# Minibinder design against ribosomal protein L17

An arginine on one helix of bacterial 50S ribosomal protein L17 stands out in this site, ringed by acidic side chains from the starting design, a 73-residue, two-helix minibinder. All structures and binding outcomes here come from computation, not measurement.

Target sequence: MRHQKKRRIMLPKGRREALIRGLAQSLVLHEQIKTTEARAKVLKGFVDKLINHAKKEDKVSAIRSVNEHLYDKNAAKKLIEVIATRYTDKTSGYTKTIKAGCRAGDSAPMVIVKLT

Starting binder: HDDDEERAEELEAMIQYFAREYDEMLKEVQEKAKENPDAIEEIQKMLEFLEMLDDFLEAMVEELKEMEEEEDD

In silico complex, binder last:
């Protein structure tokens, strides 16, 4: 029997990725957001990648790499011009999470994600 | 059962409806960010609603999958 994943067939294409990009842009602009614990795990990895792209020494390459992942120009600009200069001594771990209770309706565990 | 068939059709219709609402609201988030970058709080609330809607969609898709497995006997 071929090992076929049911979730690949049933999952909407690109929908969740677009949501993660929106959350990442809001995090860049506000420097904190509230989201589900499950999405925060994905978001932390994505934001680490974005900040490392923005830290590239070649500014043209940094802008190109960031714009491949973000569509909000204000967020991309802030990431490259402001946020990338903060973390010269790190290569990861640019966010922290704080427990924020549960979401009404379905009791989904919530966290606040902050830039460190 | 026949009730299960009706429920499955209902779930399919709801999934299609809410998936369309999700896509439309995501476009609204992107447009609002361009038109009014100071609308930070509104964008945050729209993203929070999209998270709930995405989780709701996944739950309905999972329920439909379980019903189809039961019908296959």
């Amino acid at each position: 029997m071929r090992h076929q994943k049911k979730r690949r067939i049933m999952l909407p294409k690109g929908r969740r990725e677009a949501l993660i990009r929106g959350l990442a842009q809001s995090l860049v602009l506000h420097e904190q957001i509230k989201t589900t614990e499950a999405r925060a795990k994905v978001l932390k990895g994505f934001v680490d990648k974005l900040i490392n792209h923005a830290k590239k020494e070649d500014k043209v390459s940094a802008i190109r790499s960031v714009n491949e992942h973000l569509y909000d120009k204000n967020a991309a600009k802030k990431l490259i011009e402001v946020i990338a200069t903060r973390y010269t001594d790190k290569t990861s771990g640019y966010t922290k999470t704080i427990k924020a209770g549960c979401r009404a309706g379905d009791s989904a565990p919530m966290v606040i994600v902050k830039l460190t | 059962h026949d009730d299960d068939e009706e429920r499955a059709e209902e779930l399919e219709a709801m999934i299609q409806y809410f998936a369309r609402e999700y896509d439309e609201m995501l476009k609204e988030v992107q447009e609002k960010a361009k038109e009014n970058p100071d609308a930070i709080e509104e964008i945050q609330k729209m993203l929070e609603f999209l998270e709930m809607l995405d989780d709701f969609l996944e739950a309905m898709v999972e329920e439909l999958k379980e019903m189809e497995e039961e019908e296959d006997d």

That arginine is the target's Arg39, which forms salt bridges with binder Glu51, Asp54 and Asp55. Nearby, binder Leu26, Leu47 and Leu50 cover a target helix running through Ala18, Leu19, Gly22 and Leu23. Mutations always refer to the binder, and each variant is built on and compared with the incumbent, the best design so far.

## The first helix and the Arg39 pocket

Basically, Q30L/K65R pushes predicted binding downward. In the starting design, binder Gln30 rests against target Tyr71, while Lys65 has no stable partner. The variant cannot be placed on the target with confidence, so contacts offer no explanation.

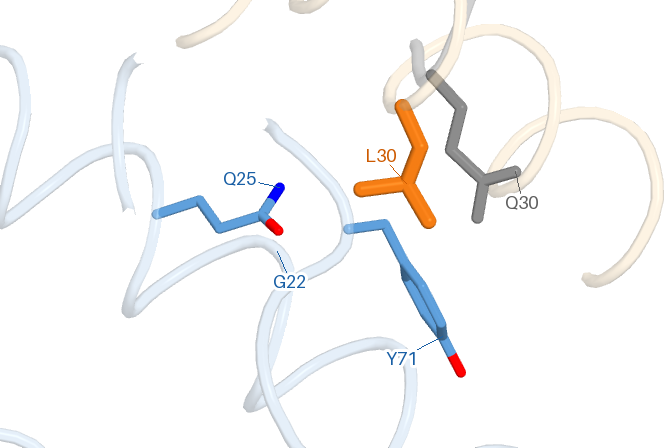
Q30L near target Gly22, Gln25 and Tyr71, with the old side chain gray, the new one orange and target residues blue. These views use one predicted model apiece and draw its polar contacts as dashes; only those that persist from model to model count as bonds in the text.

Q30H/E51K/K65R in the binder: likely a far poorer binder than the incumbent. Again no reliable complex emerges. Binder Glu51 normally lies against target Leu19 and Leu23, hydrogen-bonds to Thr35 and pairs with Arg39. Lysine there would plausibly repel the arginine, though the other mutations may contribute.

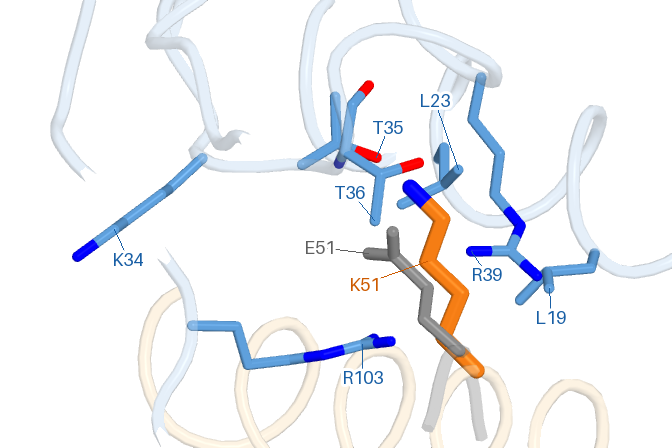
E51K, laid onto the earlier design's pose, among target Leu19, Leu23, Thr35 and Arg39.

The variant under evaluation is L26M/A33V/E58N/E71Y, and it is predicted to bind more tightly than the incumbent. On the first helix, Met26 reaches target Leu19 as well as Ala18, and Val33 settles against target Asp72, which alanine only grazed. On the second, Asn58 replaces a salt bridge to target Arg16 with a hydrogen bond, and the binder's new Tyr71 brushes target Arg2. Binder Pro37 also gains a backbone hydrogen bond to target His30, and binder Asp72 pairs with target Arg2. Fuller packing may help, but no mutation is isolated. All four carry forward.

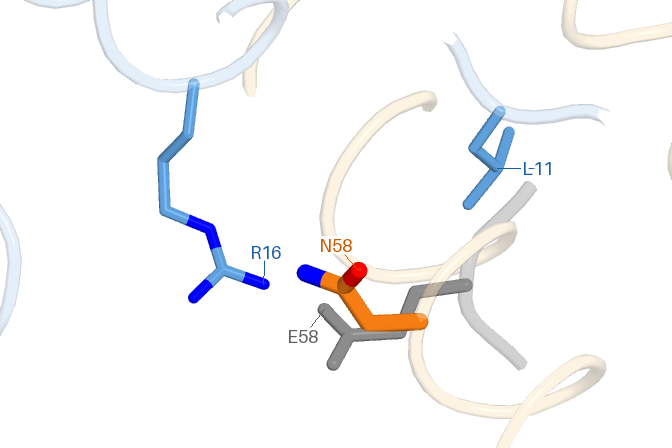
E58N beside target Leu11 and Arg16.

## Along the second helix

Introduce L57Y/Y71T and the prediction is a decline in binding. Binder Leu57 only skims target Leu11 and Arg15, whereas tyrosine leans on Pro12, and Thr71 loses the light touch on target Arg2. The recently gained bonds from binder Pro37 and Asp72 also vanish, perhaps outweighing the new ring contact.

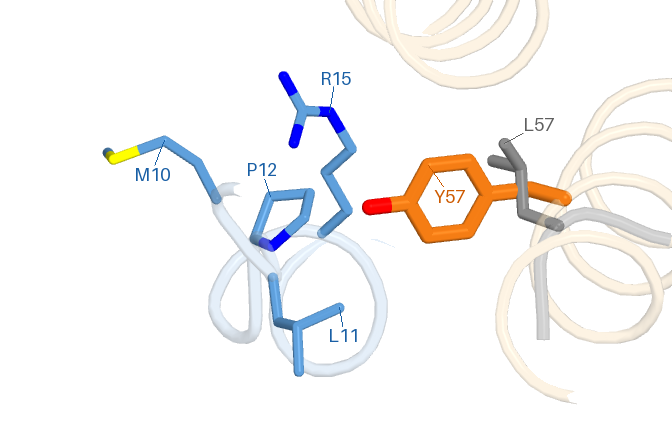
L57Y near target Leu11, Pro12 and Arg15.

Basically, I43Q/M60L/E68V moves modelled binding downward. Binder positions 43 and 60 make no lasting target contact before or after. Val68 sits more closely against target Arg7 than glutamate did, but the salt bridge from binder Asp72 to target Arg2 goes. Removing an acid beside such a basic stretch may be unfavorable.

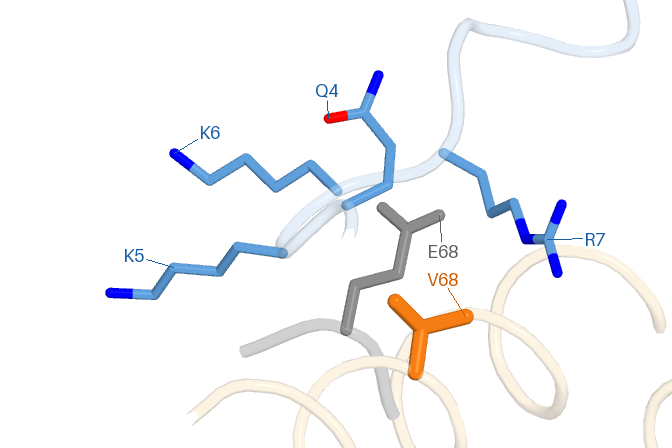
E68V alongside target Gln4, Lys5, Lys6 and Arg7.

A8V/E51D in the binder: likely a poorer binder than the incumbent. Asp51 keeps the hydrogen bond to target Thr35 and the salt bridge to Arg39, but no longer reaches Leu19, Leu23 or the backbone of Thr36. This suggests that charge cannot substitute for length here. Val8, however, also loses alanine's contact with target Arg7, and the bridges from binder Glu5 and Asp72 disappear.

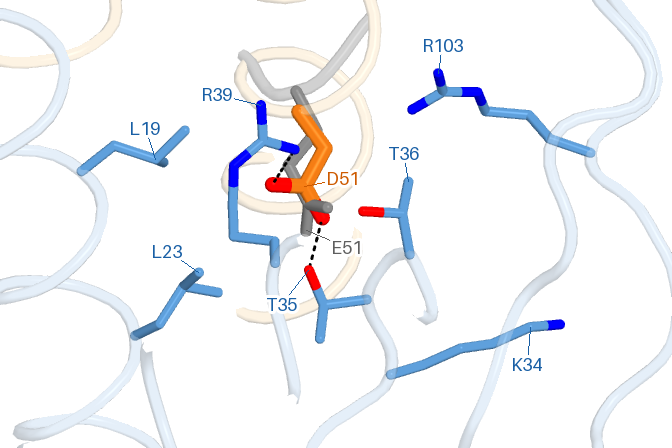
E51D among target Leu19, Leu23, Thr35, Thr36 and Arg39.

## Around Gly22, His30 and Arg15

Next under evaluation is V29F/I43Q, and the result is a tighter predicted binder than the incumbent. Neither original residue holds a target contact. Phe29 now lies over target Gly22, where the absence of a side chain leaves room for a ring, and Gln43 hydrogen-bonds to target His30. Binder Gln30 moves from target Tyr71 to a hydrogen bond with Gln25, while binder Glu51 gives up target Leu23 and Thr36. Gln43 found no partner in its earlier variant, so its bond may depend on Phe29. Both mutations are kept.

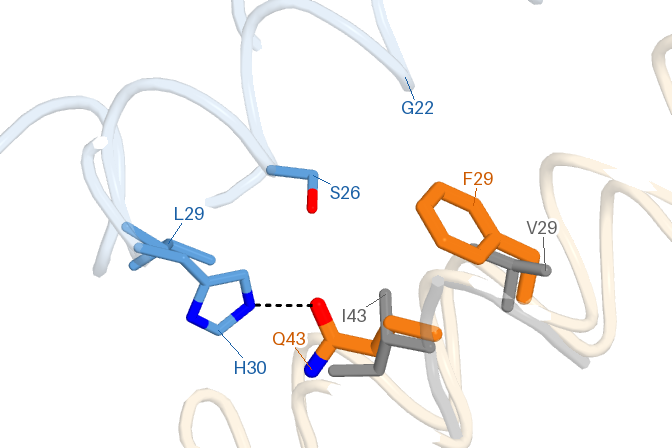
V29F and I43Q near target Gly22, Ser26, Leu29 and His30.

Introduce D38E/D54N and what you get is a steep decline in predicted binding. Binder Asp54 at this point bridges target Arg15 and Arg39. Asparagine retains the packing on Leu19 and a hydrogen bond to Arg15, but cannot form either salt bridge. In the loop, Glu38 loses only a glancing contact with target His30, so the missing charge at 54 is the likelier cause.

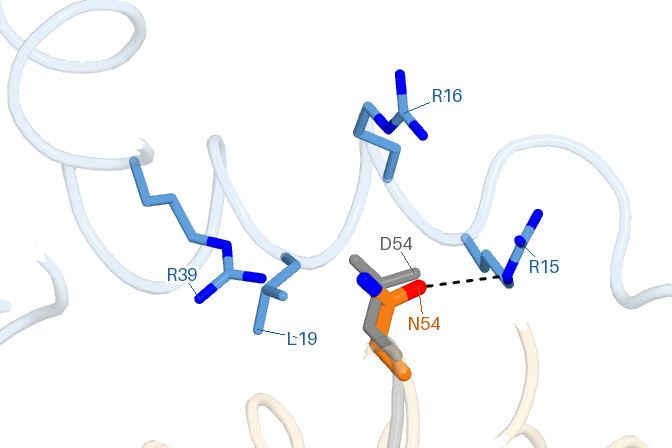
D54N with target Arg15, Arg16, Leu19 and Arg39.

Basically, Y22F/M52R leaves predicted binding about where it was. Phe22 still rests on target Arg15, without tyrosine's hydrogen bond to that residue's backbone. Arg52 packs against target Arg103 as methionine did and adds a hydrogen bond to the backbone of Ala104, possibly offset by bringing like charges together. The incumbent stays.

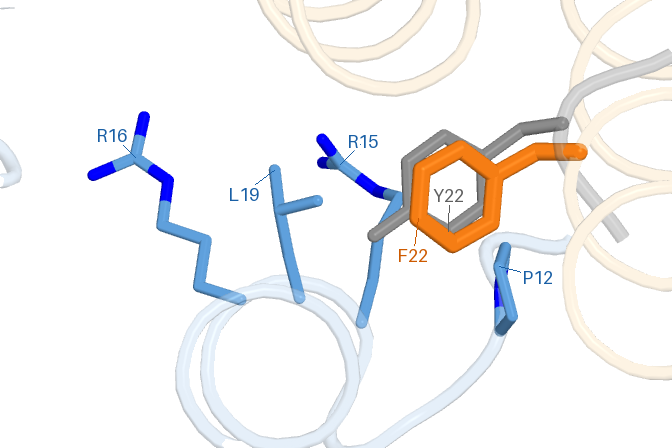
Y22F near target Pro12, Arg15 and Leu19.

M26Y/D38N/L47R in the binder: likely a weaker binder than the incumbent. Tyr26 keeps target Ala18 but loses Leu19, and Asn38 drops the faint contact with His30. Arg47 stays on target Leu23 and hydrogen-bonds to Ser26, but leaves Gly22. Binder Phe29 comes off Gly22 too, and binder Tyr22 and Gln30 lose their hydrogen bonds. This largely nonpolar face seems to suit methionine and leucine better.

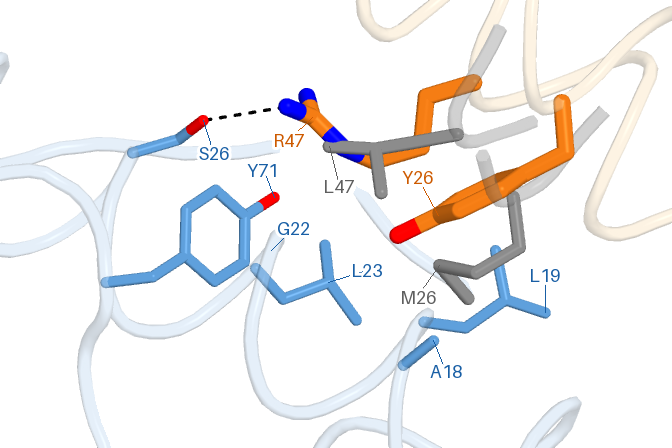
M26Y and L47R along target Ala18, Leu19, Gly22, Leu23 and Ser26.

The variant evaluated next is A19G/Q43Y/E51Q/V61E, and it is expected to bind far more loosely than the incumbent. Gly19 loses alanine's contact with target Pro12 and may destabilize the first helix, while Tyr43 forfeits the hydrogen bond to target His30. Gln51 preserves glutamate's contacts, and Glu61 gains a salt bridge to target Arg15 where valine only grazed Leu11. The whole binder shifts, undoing the hydrogen bonds of its Gln30 and Gln44, so blame is hard to assign.

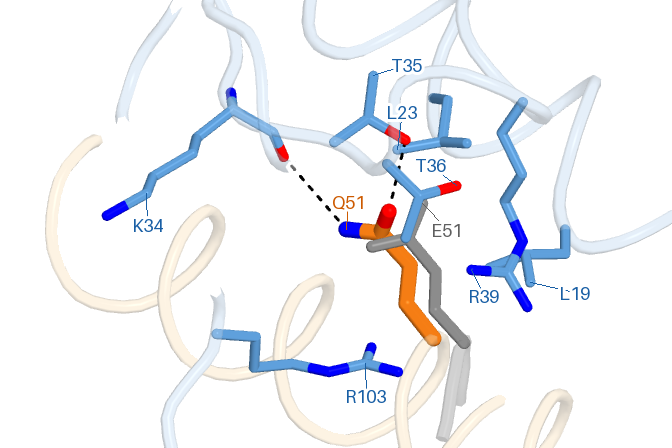
E51Q among target Leu19, Leu23, Thr35 and Arg39.

Introduce D38E/I40A and the computed result is an improvement in binding. The contacts do not explain it: binder position 38 still brushes target His30, and Ala40 packs against that histidine as isoleucine did. Both mutations carry forward. The presence of D38E here strengthens the suspicion that D54N caused the earlier drop.

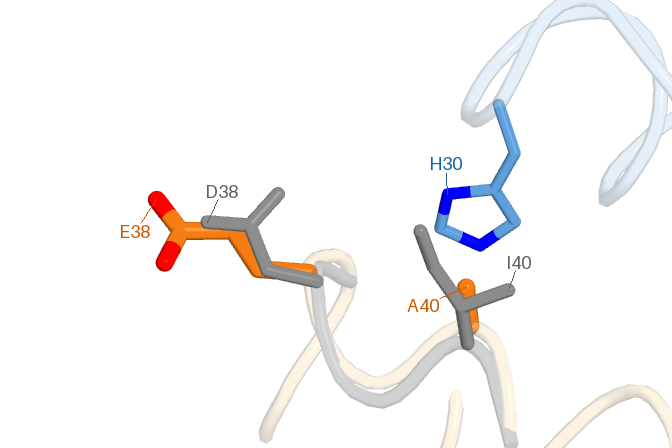
D38E and I40A beside target His30.

Basically, D2S/F29Q pushes predicted binding sharply downward. Binder position 2 has no stable contact in either form. Gln29 abandons target Gly22 for a hydrogen bond to target Tyr71, and binder Gln43 loses a hydrogen bond it has been making to target Ser26. The likely lesson is that a polar contact nearby does not replace a ring covering the glycine.

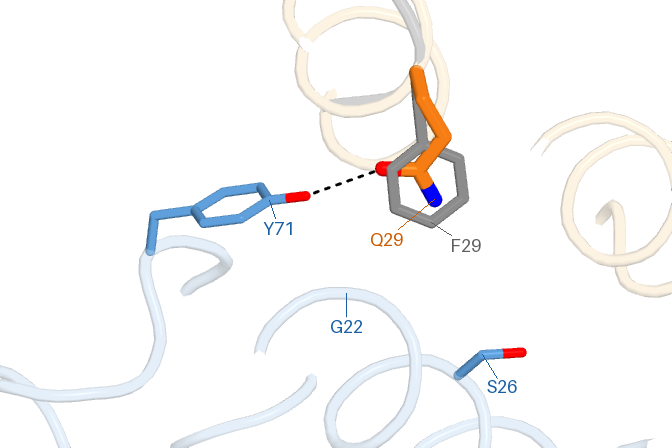
F29Q near target Gly22, Ser26 and Tyr71.

## The basic patch and the edges of the site

E9N/E48L/E51M/V61Q in the binder: likely on par with the incumbent, which stays. Met51 loses the hydrogen bond to target Thr35, but packs on Leu19, Leu23, Thr35 and Arg39 and retains the backbone hydrogen bond to Arg39. Position 51 therefore seems to need reach more than negative charge. Binder position 9 remains free, Leu48 only skims target Lys34 and Met110, and Gln61 keeps valine's contact with target Leu11 but not Ile9.

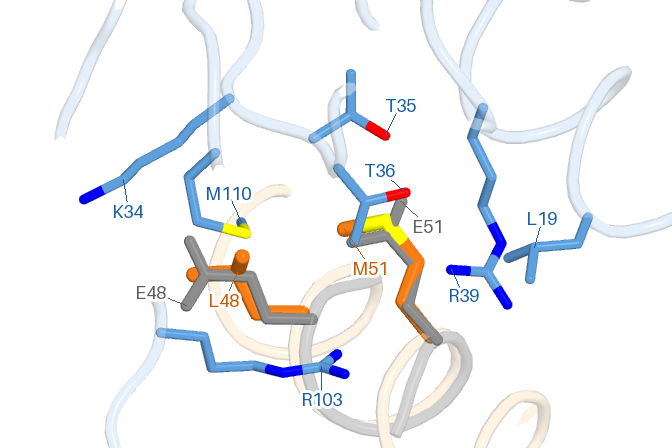
E51M and E48L near target Leu19, Lys34, Thr35, Arg39 and Met110.

Under evaluation now is M52R/V61E/D72N, and the resulting design is a tighter predicted binder than the incumbent. Glu61 trades valine's packing on target Ile9 and Leu11 for a salt bridge with Arg15. Arg52 again lies against target Arg103 and bonds to the backbone of Ala104. At the binder's tail, previously unpartnered position 72 grazes target Gln4, and binder Tyr71 packs on it. The new salt bridge is a plausible contributor, although it did not rescue the earlier variant containing V61E. All three mutations are kept.

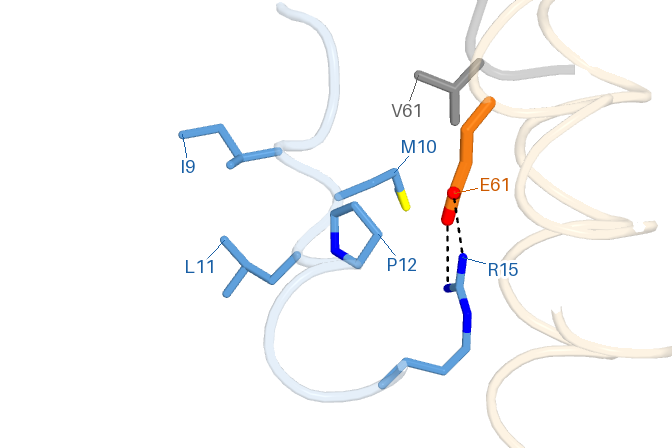
V61E near target Ile9, Leu11 and Arg15.

Introduce D2P/E24R/K65Y and the prediction shows no real shift in binding. Pro2 removes a salt bridge that binder Asp2 makes to target Arg2 in this incumbent, and binder Tyr71 leaves target Gln4. Position 24 stays clear of the target, while Tyr65 makes a faint new contact with target Ile9. These peripheral contacts appear to matter little, and the variant is not adopted.

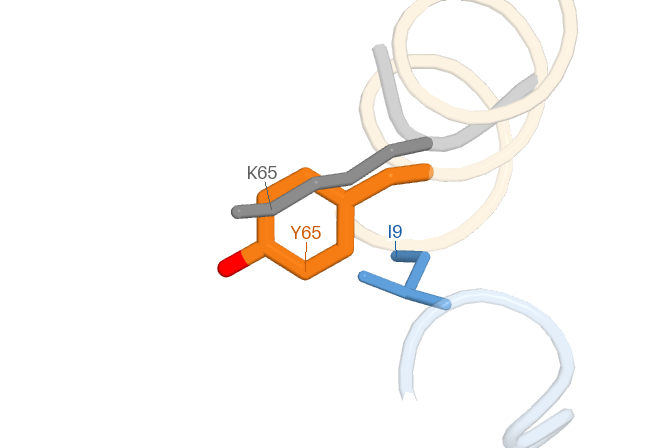
K65Y beside target Ile9.

Basically, D3A/Y22F/E48D moves predicted binding neither way, so the incumbent holds. Binder position 3 remains without a partner, and Asp48 gains only a slight touch on target Lys34. Phe22 once more keeps the packing on target Arg15 without the hydrogen bond, suggesting that the hydroxyl is dispensable.

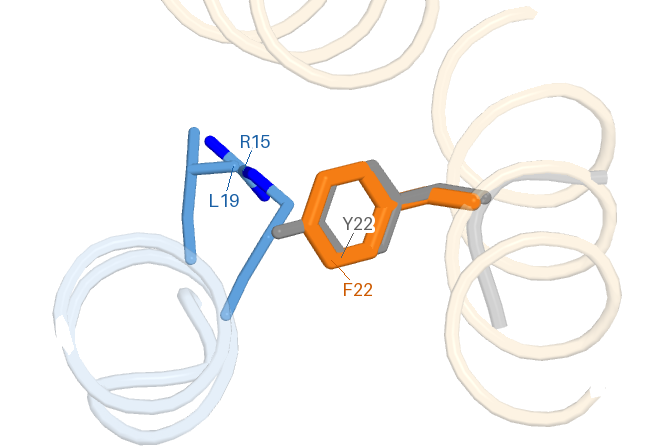
Y22F beside target Arg15 and Leu19.

E9N/K34A in the binder: likely a match for the incumbent, and not carried forward. Previously unengaged position 9 now hydrogen-bonds to target Arg7. Ala34 makes a backbone hydrogen bond to target Asp72, where lysine only brushed Asp72 and Asn74. Binder Leu64 gains contact with target Ile9 as binder Tyr71 loses target Gln4. Extra hydrogen bonds at the exposed edge may do little more than replace bonds to water.

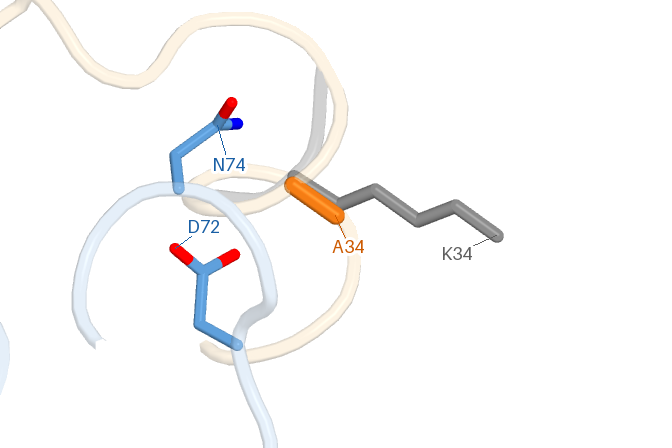
K34A near target Asp72 and Asn74.

## The full interface

The best design overall is the one completed by M52R/V61E/D72N. It also carries L26M, V29F, A33V, D38E, I40A, I43Q, E58N and E71Y. Its interface is modelled with confidence, and it is predicted to bind far better than the starting design.

Final binder: HDDDEERAEELEAMIQYFAREYDEMMKEFQEKVKENPEAAEEQQKMLEFLERLDDFLNAMEEELKEMEEEYND

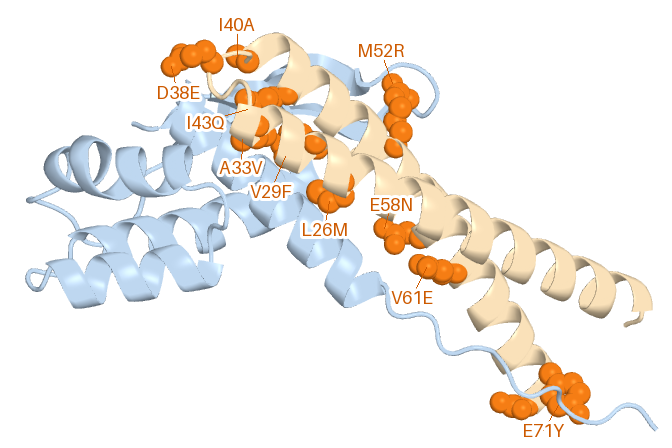
The whole final complex, with the target pale blue, the binder pale orange and side chains that differ from the start as orange spheres.

Because every variant combines mutations, the preferences at individual positions are inferences. The predictions favor acids facing the target's arginines: binder Asp54 between Arg15 and Arg39, supported by Glu61 at Arg15 and the untested Asp55 at Arg39 and Arg103. Position 51 appears to need a long side chain, such as glutamate or methionine, spanning target Leu19, Thr35 and Arg39.

Over the target helix from Ala18 to Leu23, they favor nonpolar cover from binder Met26, Phe29 and Leu47, with an aromatic ring at 22 against target Arg15. Around target Ser26 and His30, they favor a hydrogen-bonding glutamine at binder position 43, and alanine suffices at 40. Glutamine is also the safest choice at binder position 30, facing target Gln25.

The predictions argue against neutralizing Asp54, shortening position 51 or making it positive, putting polar side chains at 29 or 47, and placing tyrosine at 26 or 43. Added contacts at the rim appear to offer little unless this core stays intact.